Shaping a minibinder against shikimate kinase

A tyrosine near the end of a helix was the most distinctive residue of this site on shikimate kinase from Candidatus Portiera aleyrodidarum. Its ring lay beside a strip of isoleucines, bordered by lysines and arginines.

Target sequence: MLYKNIILIGPMLSGKSTIGKNLSKIFNCNFYDIDNEIEKICGCKIYEIFLLEGEKSFRKRENKIIKDFYKKNGVIISTGGGSIIKFKNRKLLKNNNILIYLYTSVSYQIKRLDKIFNNRPLLKCYNYKKKLNKIFKIREPIYHYIADIIINTEKKIELIIKEIKKRIKFIENN

Starting minibinder, 76 residues: MNDENETEDQKSARKIAAFLRPIDYLAEVARNPSKFFEDDDDEFREEVRDMAAFLIEEWDEFLRIVRDLIARLAAQ

Structure prediction before any mutation:
């Protein structure tokens, strides 16, 4: 049973949805993915929102959804990689919640992308790798600063879940 | 394997170290702007601006973390 919300933060491909769903079963609570909630309301994919309406519109929708969800109690919430970077969202998500940074190195992110891209040319991989490294270098310190708990996800999921349970119990008892 | 929880001082040390990294990065950008912006990447420029805004937005909290650490060290 959870008294506070658990907020999962971190880059794309850090396993937020998989880990969040596992935690929701263990704590017997609801799991929400903010990006999925935006897609449900809009009736389209995130990339379509960006193409049709631009980033500013997406960020307004993102902030509105977070305002609806931060008031919930005892749920697990996954947010997009850029959501916690914006002050309006960060302020709401930090308010009496437990923030867990799910750390994944750029090399692991690239490995997971290789599985998704289905043998794409290596030249495209080099360009994407350079961009991932630049964004990671900027965002990673911010995640480290704001998180209550930092979890390395480069291991088996049952070890990740076990560690998260232990860390949450410690915080709730202190 | 030892998955120990952070002490308060370890948490403060992590947050202080993390906060200094964007400051160092901005100094690097200022020394060699052409190196960082050679690709004319608008998305990356926005990320740098967000990082700078983060420093301003979190400044008072950062100072509180530093003050609290100093107080705890003085009590030892």
């Amino acid at each position: 049973m959870l008294y506070k919300n658990i907020i999962l933060i971190g880059p794309m491909l850090s396993g937020k949805s998989t880990i969040g769903k596992n935690l929701s079963k263990i704590f017997n609570c609801n799991f929400y993915d903010i990006d999925n909630e935006i897609e449900k309301i809009c009736g389209c994919k995130i990339y379509e929102i960006f193409l049709l309406e631009g980033e500013k519109s997406f960020r307004k929708r993102e902030n509105k959804i977070i305002k609806d969800f931060y008031k919930k109690n005892g749920v697990i919430i996954s947010t997009g990689g850029g959501s916690i970077i914006k002050f309006k969202n960060r302020k709401l998500l930090k308010n009496n919640n437990i923030l867990i940074y799910l750390y994944t190195s750029v090399s692991y992110q690239i490995k997971r992308l290789d599985k998704i891209f289905n043998n794409r040319p290596l030249l495209k991989c080099y360009n994407y790798k350079k961009k991932l490294n630049k964004i990671f270098k900027i965002r990673e310190p911010i995640y480290h600063y704001i998180a209550d708990i930092i979890i390395n996800t480069e291991k088996k999921i049952e070890l990740i879940i076990k560690e998260i349970k232990k860390r949450i119990k410690f915080i709730e008892n202190n | 394997m030892n998955d120990e929880n952070e002490t308060e001082d370890q948490k403060s040390a992590r947050k202080i170290a993390a906060f200094l990294r964007p400051i160092d990065y901005l100094a690097e950008v200022a020394r060699n702007p052409s190196k960082f912006f050679e690709d004319d990447d608008d998305e990356f420029r926005e990320e740098v601006r967000d990082m700078a805004a983060f420093l301003i937005e979190e400044w008072d909290e950062f100072l509180r973390i530093v003050r609290d650490l100093i107080a705890r060290l003085a009590a030892q």

All structures and outcomes described here were computed, and none was measured in an experiment.

That tyrosine, target Y145, was surrounded by K15, A18 and F19 from the binder's first helix and F54, E58 and I65 from its second. Acidic residues along the second helix faced the target's basic border. Each trial made substitutions in the best design so far, called the template.

1. The first trial combined R21H+F44L. Binder R21, in the first helix, formed a salt bridge with target E140 and rested on P141, while F44, in the second, lay against target K134 and I138. R21H+F44L in the binder left predicted binding about as it was, and the template stayed. H21 kept only target P141 and L44 only target K134, while binder F36 gained a backbone hydrogen bond to K134. The lost contacts may have been dispensable, or offset by that gain.

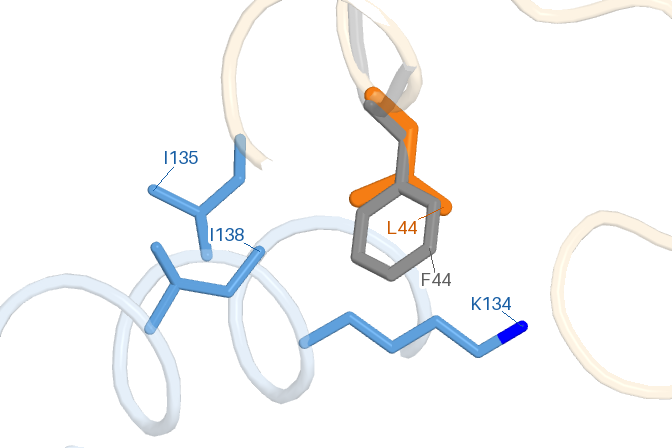
F44L is shown beside target K134, I135 and I138, with the old side chain gray, the new one orange and target residues blue. Dashes in these pictures mark polar contacts in a single prediction; the discussion ignores those that don't recur across predictions.

2. Next came F19V+E43Q+F44L. Binder F19 touched target Y145, E43 paired with target K131, and F44 covered target K134 and I138. With these substitutions made, binding was predicted to be far poorer, and they were dropped. The variant could not be placed reliably on the target. Since F44L had been tolerated in trial 1, suspicion fell on losing the aromatic ring beside Y145 or the charge at binder position 43.

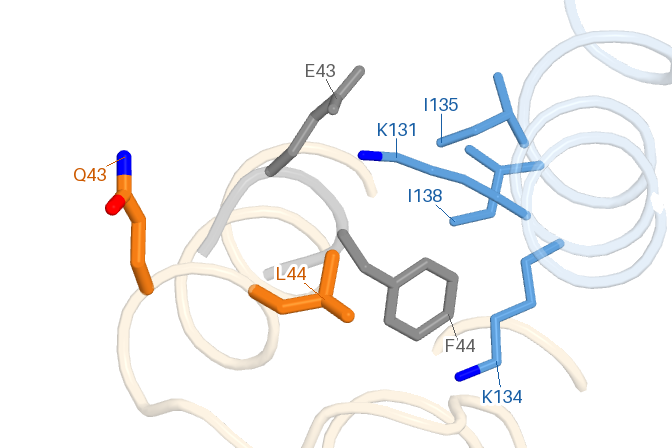
E43Q and F44L are shown near target K131, K134, I135 and I138, with the variant laid onto the template's pose.

3. D3K+F36D+F54L changed two loop residues and the second helix. Binder D3 sat near the like-charged target E163, F36 grazed target K134, and F54 nestled among target R90, I142 and Y145. Following these substitutions, the modelled complex showed greatly impaired binding, so the template stood. Neither K3 nor D36 held a steady contact, L54 reached only I142, and salt bridges to target E140 and K86 disappeared. Leucine plausibly covered less of the hydrophobic patch than the ring had, although its effect was not isolated.

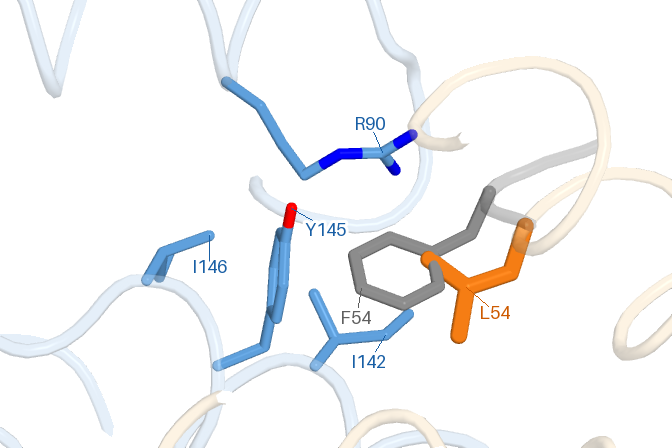
F54L is shown with target R90, I142, Y145 and I146.

4. Here E43D+E47S was examined, both in the second helix. Binder E43 paired with target K131, while E47 lay across target I135 and I138 and formed a salt bridge with R139. Predicted binding was essentially unaffected, and the template was retained. D43 only brushed K131, and S47 kept just I138. These salt bridges therefore seemed to add little, as is common for charge pairs exposed to water.

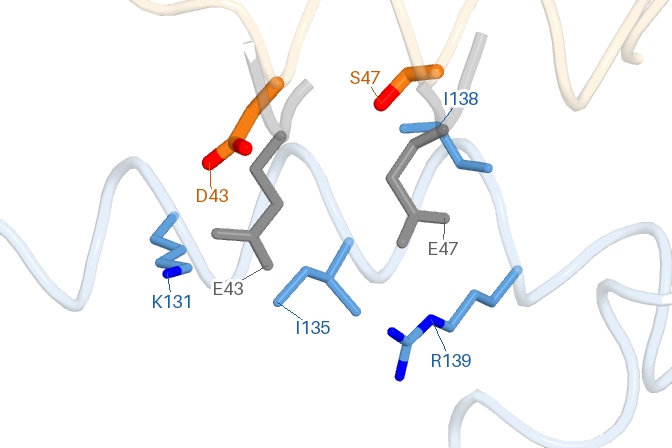
E47S and E43D are shown with target K131, I135, I138 and R139.

5. Y25R+E61K+F62V involved both helices. Binder Y25 lay on target K137 and I138, E61 skimmed target Y145, and the F62 backbone hydrogen-bonded to that tyrosine. The computed verdict was strongly detrimental, and the variant was set aside. R25 lost I138 and sat near K137, while K61 approached target K94, which lost its salt bridge to binder E58. V62 touched Y145. Placing positive charges beside target lysines was a likely cost, though the loss of two aromatic rings could also have mattered.

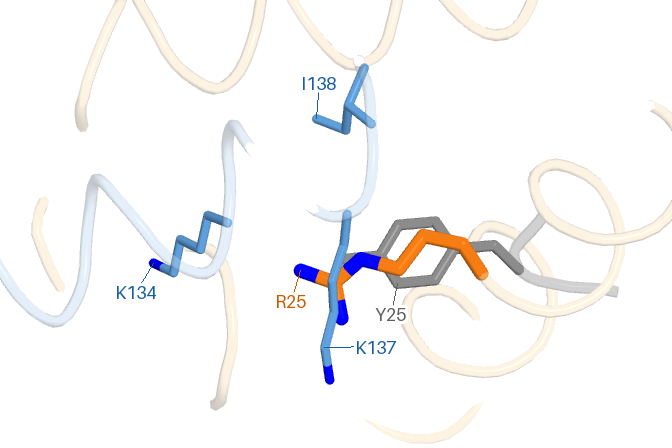
Y25R is shown with target K134, K137 and I138.

6. R21K+F54M replaced the binder arginine that met target E140 and P141, and the ring that met target R90, I142 and Y145. R21K+F54M in the binder sharply weakened predicted binding and was not kept. No dependable pose emerged from which to read contacts. Because position 21 had accepted histidine, the likelier cause was exchanging the rigid ring at 54 for a flexible methionine, in keeping with trial 3.

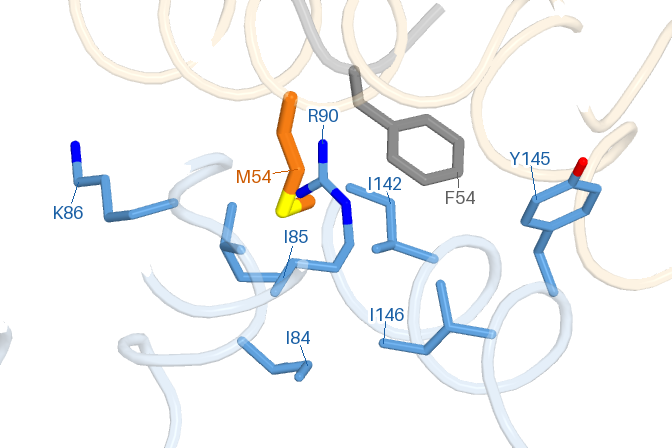
F54M is shown near target I85, R90, I142 and Y145, with the variant laid onto the template's pose.

7. D3T+A30L altered the N-terminal loop and the first helix. Binder D3 lay against the acidic target E163, and A30 had no lasting target contact. With this pair made, binding was expected to be better, and the variant became the template. T3 formed a backbone hydrogen bond to target R167, while L30 still had no steady partner. Binder E28 gained a salt bridge to target K137, and F36 a backbone hydrogen bond to target K134. Relief of charge repulsion may have helped, but an indirect effect of the leucine was also possible.

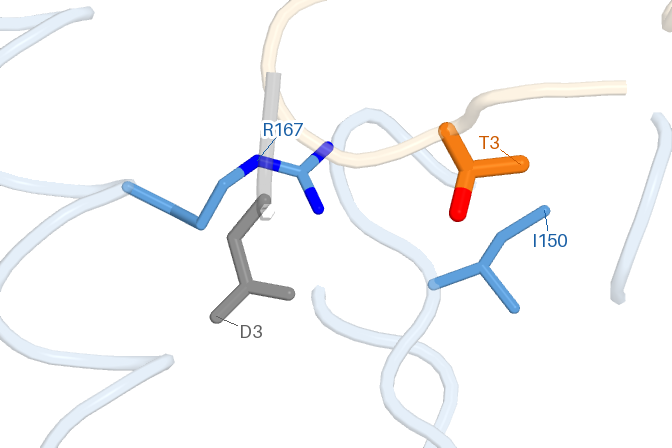
D3T is shown with target I150 and R167, with the old binder laid onto the new pose.

8. R14S+E47I changed one residue in each helix. Binder R14 hydrogen-bonded to the backbone of target H144 and A147 and leaned on I150, while E47 met target I135 and R139. Following these substitutions, the complex showed severely impaired predicted binding, and the template stayed. S14 made a hydrogen bond to H144 alone, and I47 lay on I135 and I138 without the salt bridge. That bridge had seemed expendable in trial 4, which pointed to the loss of arginine's long reach to the target backbone.

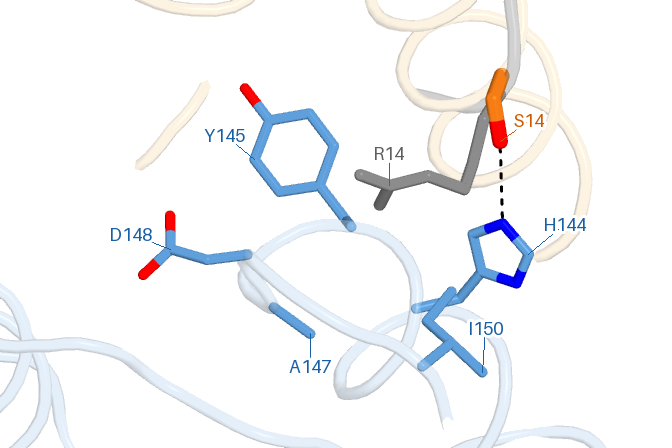
R14S is shown with target H144, Y145, A147, D148 and I150.

9. Here A18P+D39A was examined. Binder A18, in the first helix, fitted against target H144 and Y145, and the loop residue D39 only grazed target N127. Modelled binding was greatly diminished, and the pair was discarded. The binder adopted a different pose, with P18 against target P141, I142 and Y145 and A39 making no steady contact. Proline lacks the backbone NH that a helix uses for hydrogen bonding, so it may have distorted this closely fitted segment.

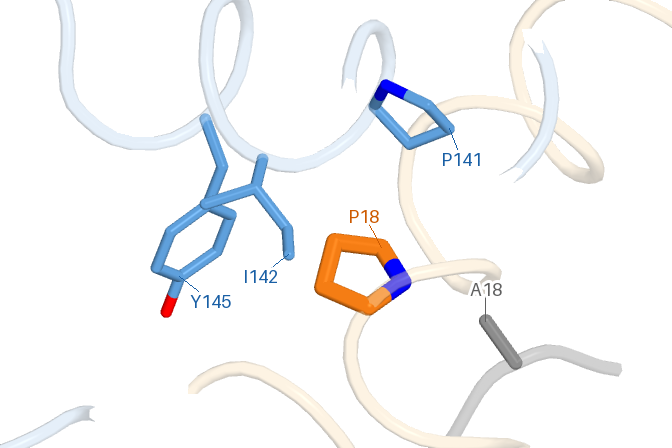
A18P is shown with target P141, I142 and Y145, with the old binder laid onto the new pose.

10. K15E+E47D reversed one charge and shortened another side chain. Binder K15 lay along target Y145 and hydrogen-bonded to its backbone, while E47 met target I135 and R139. The predicted verdict was heavily detrimental, leaving the template in place. E15 still touched Y145 but lost the hydrogen bond, whereas D47 kept the salt bridge and shifted to target I138. The reversal at 15 was the likelier cause, since a carboxylate cannot donate a hydrogen bond to a backbone carbonyl.

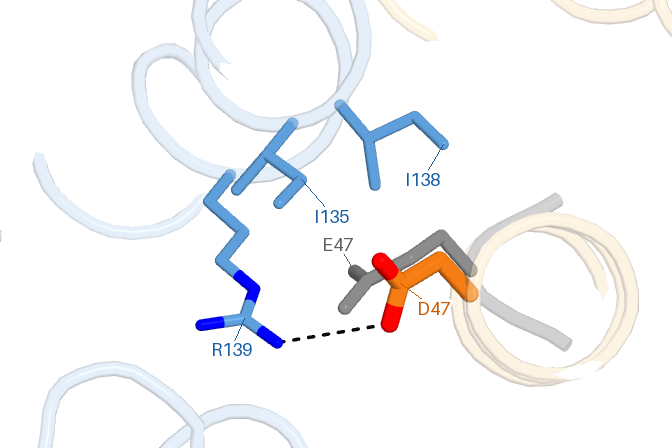
E47D is shown with target I135, I138 and R139.

11. A18Y+F19D+V48I came next. Binder A18 sat against target H144 and Y145, F19 also touched Y145, and V48, in the second helix, scarcely reached target I138. These substitutions in the binder greatly weakened predicted binding and were not carried forward. The variant had no trustworthy placement. A bulky ring at 18 could have crowded the interface, and aspartate at 19 could have put a charge into nonpolar packing, but the effects could not be separated.

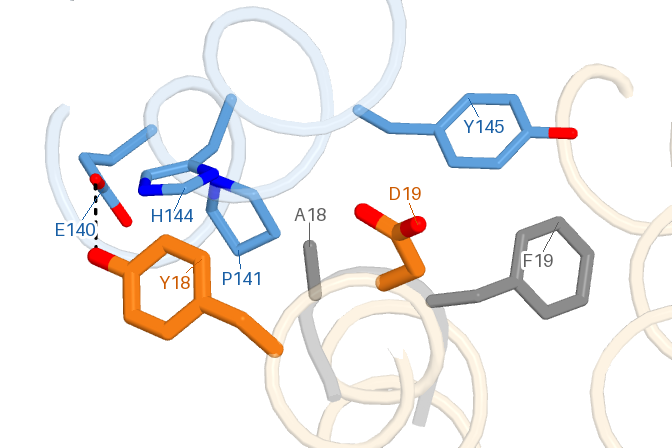
A18Y and F19D are shown with target E140, P141, H144 and Y145.

12. E43Q+I65M affected widely separated parts of the second helix, where binder E43 paired with target K131 and I65 touched target Y145. With both made, binding was predicted to be comparable, so the template remained. Q43 hydrogen-bonded to K131 and M65 still touched Y145, suggesting that each was an adequate stand-in. This made F19V the main suspect in trial 2. Binder E61 gained a salt bridge to target K94, while K15 lost its hydrogen bond to Y145, so that bond alone probably did not explain trial 10.

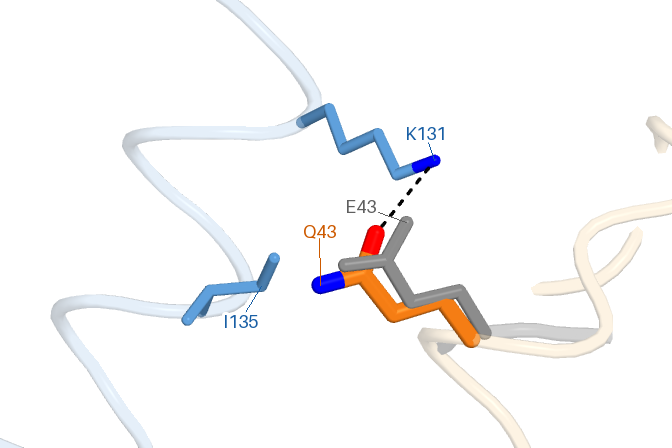
E43Q is shown with target K131 and I135.

13. N2S+P22A+F44Y spanned the N-terminal loop and both helices. Binder N2 had no stable contact, P22 rested on target P141, and F44 lay on target K134 and I138. Following these substitutions, the modelled complex showed improved binding, and the variant became the template. S2 remained free, A22 only brushed P141, and Y44 kept both partners. Binder A18 now reached P141 and E47 reached I138, although E28 lost its salt bridge to target K137. Removing a helical proline may have let the binder settle better, but no substitution was tested alone.

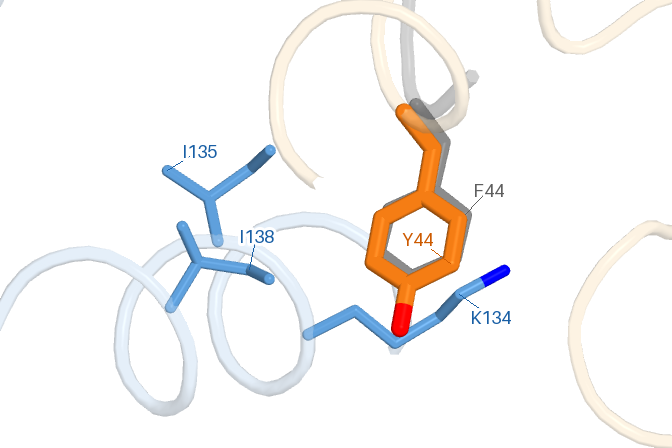
F44Y is shown with target K134, I135 and I138.

14. Here T3K+E58Y was examined. Binder T3 touched target E163, while E58, in the second helix, formed salt bridges with target R90 and K94 and lay against Y145. Predicted binding was diminished, and the template was kept. K3 had no steady contact, and Y58 spread over target R90, K94, Y145 and I146 without the salt bridges. Charge pairs with target D148 and K86 also vanished. The added packing apparently did not repay the loss of an acid beside basic residues, though K3 may have contributed.

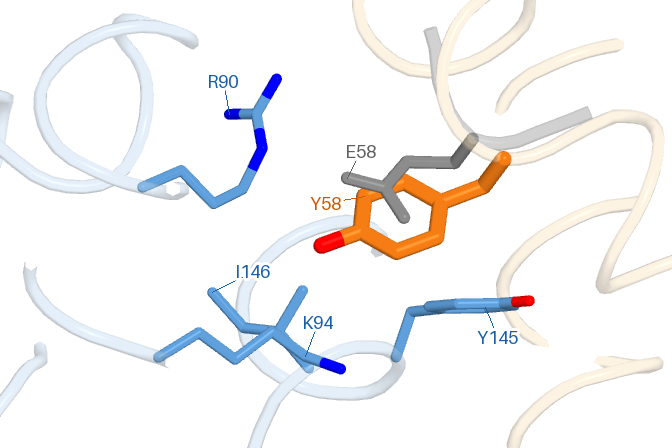
E58Y is shown with target R90, K94, Y145 and I146.

15. F54V+E58Q+I65V changed three second-helix residues that touched target Y145. Binder F54 also covered target I142, and E58 paired with target R90 and K94. The computed verdict was strongly detrimental, and the variant was dropped. V54 kept only I142, Q58 kept only Y145, and V65 lost steady contact. Thinner packing around the tyrosine and the missing salt bridges were both plausible causes, in line with the earlier replacements at 54 and 58.

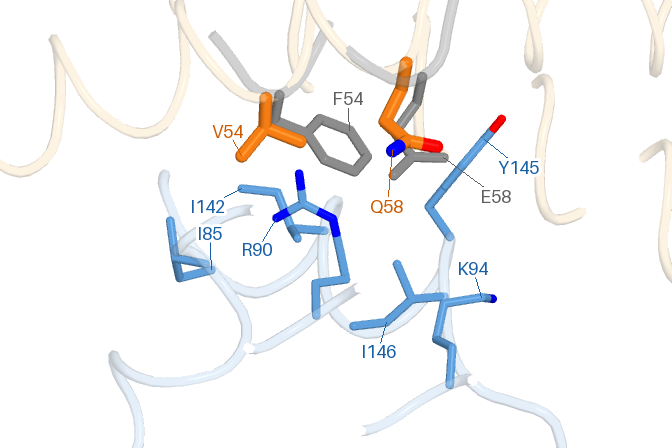
F54V and E58Q are shown with target I85, R90, K94, I142, Y145 and I146.

16. E57D+I65V shortened two second-helix side chains. Binder E57 lay on target F87 and paired with R90, and I65 touched target Y145. E57D+I65V in the binder left predicted binding much as it was, and the template stood. D57 preserved both interactions, while V65 only grazed Y145. Binder E61 gained contacts with target Y145 and K94, perhaps compensating. The tolerance of I65V suggested that the loss in trial 15 came mainly from position 54, position 58 or both.

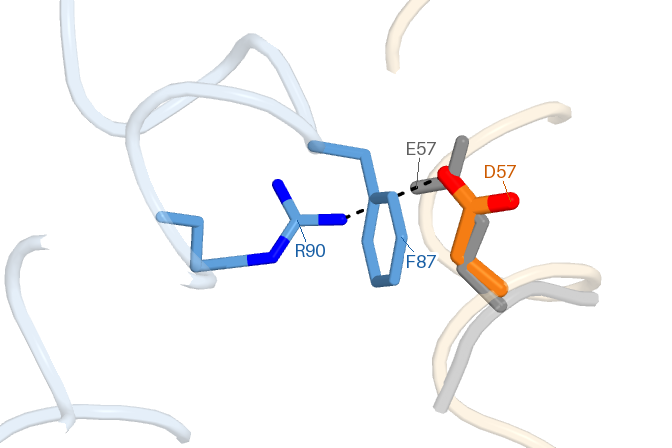
E57D is shown with target F87 and R90.

The best design by prediction was the template from trial 13, carrying N2S+D3T+P22A+A30L+F44Y relative to the start, and its interface was modelled with confidence.

Final sequence: MSTENETEDQKSARKIAAFLRAIDYLAEVLRNPSKFFEDDDDEYREEVRDMAAFLIEEWDEFLRIVRDLIARLAAQ

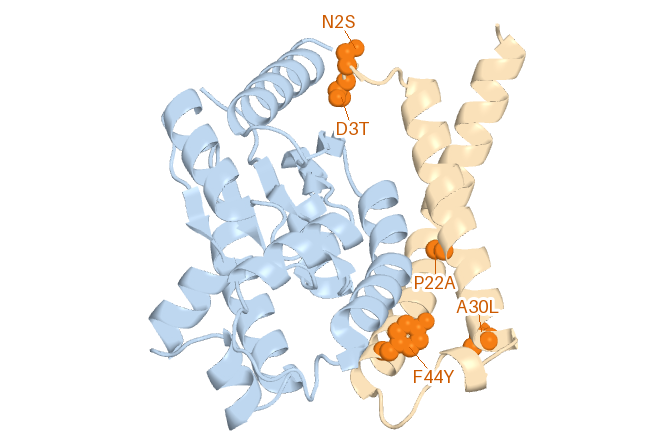
The whole final complex is shown with the target pale blue, the binder pale orange and the side chains that differ from the start as orange spheres.

The predictions favored a binder that enclosed target Y145 and the neighbouring hydrophobic strip, using a small alanine at binder position 18 and aromatic rings at 19 and 54. They also favored arginine at 14 to reach the target backbone, lysine at 15, tyrosine at 25 over target K137 and I138, and glutamate at 58 facing target R90 and K94. Threonine at 3, alanine at 22 and tyrosine at 44 accompanied the gains, while binder positions 21, 43, 47, 57 and 65 accepted at least some replacements. Since substitutions always came in groups, each of these assignments remained an inference. The changes to avoid, by the same predictions, were proline or bulk at binder position 18, non-aromatic side chains at 19 and 54, a shorter side chain at 14, an acid at 15, and new positive charge facing the target's basic border.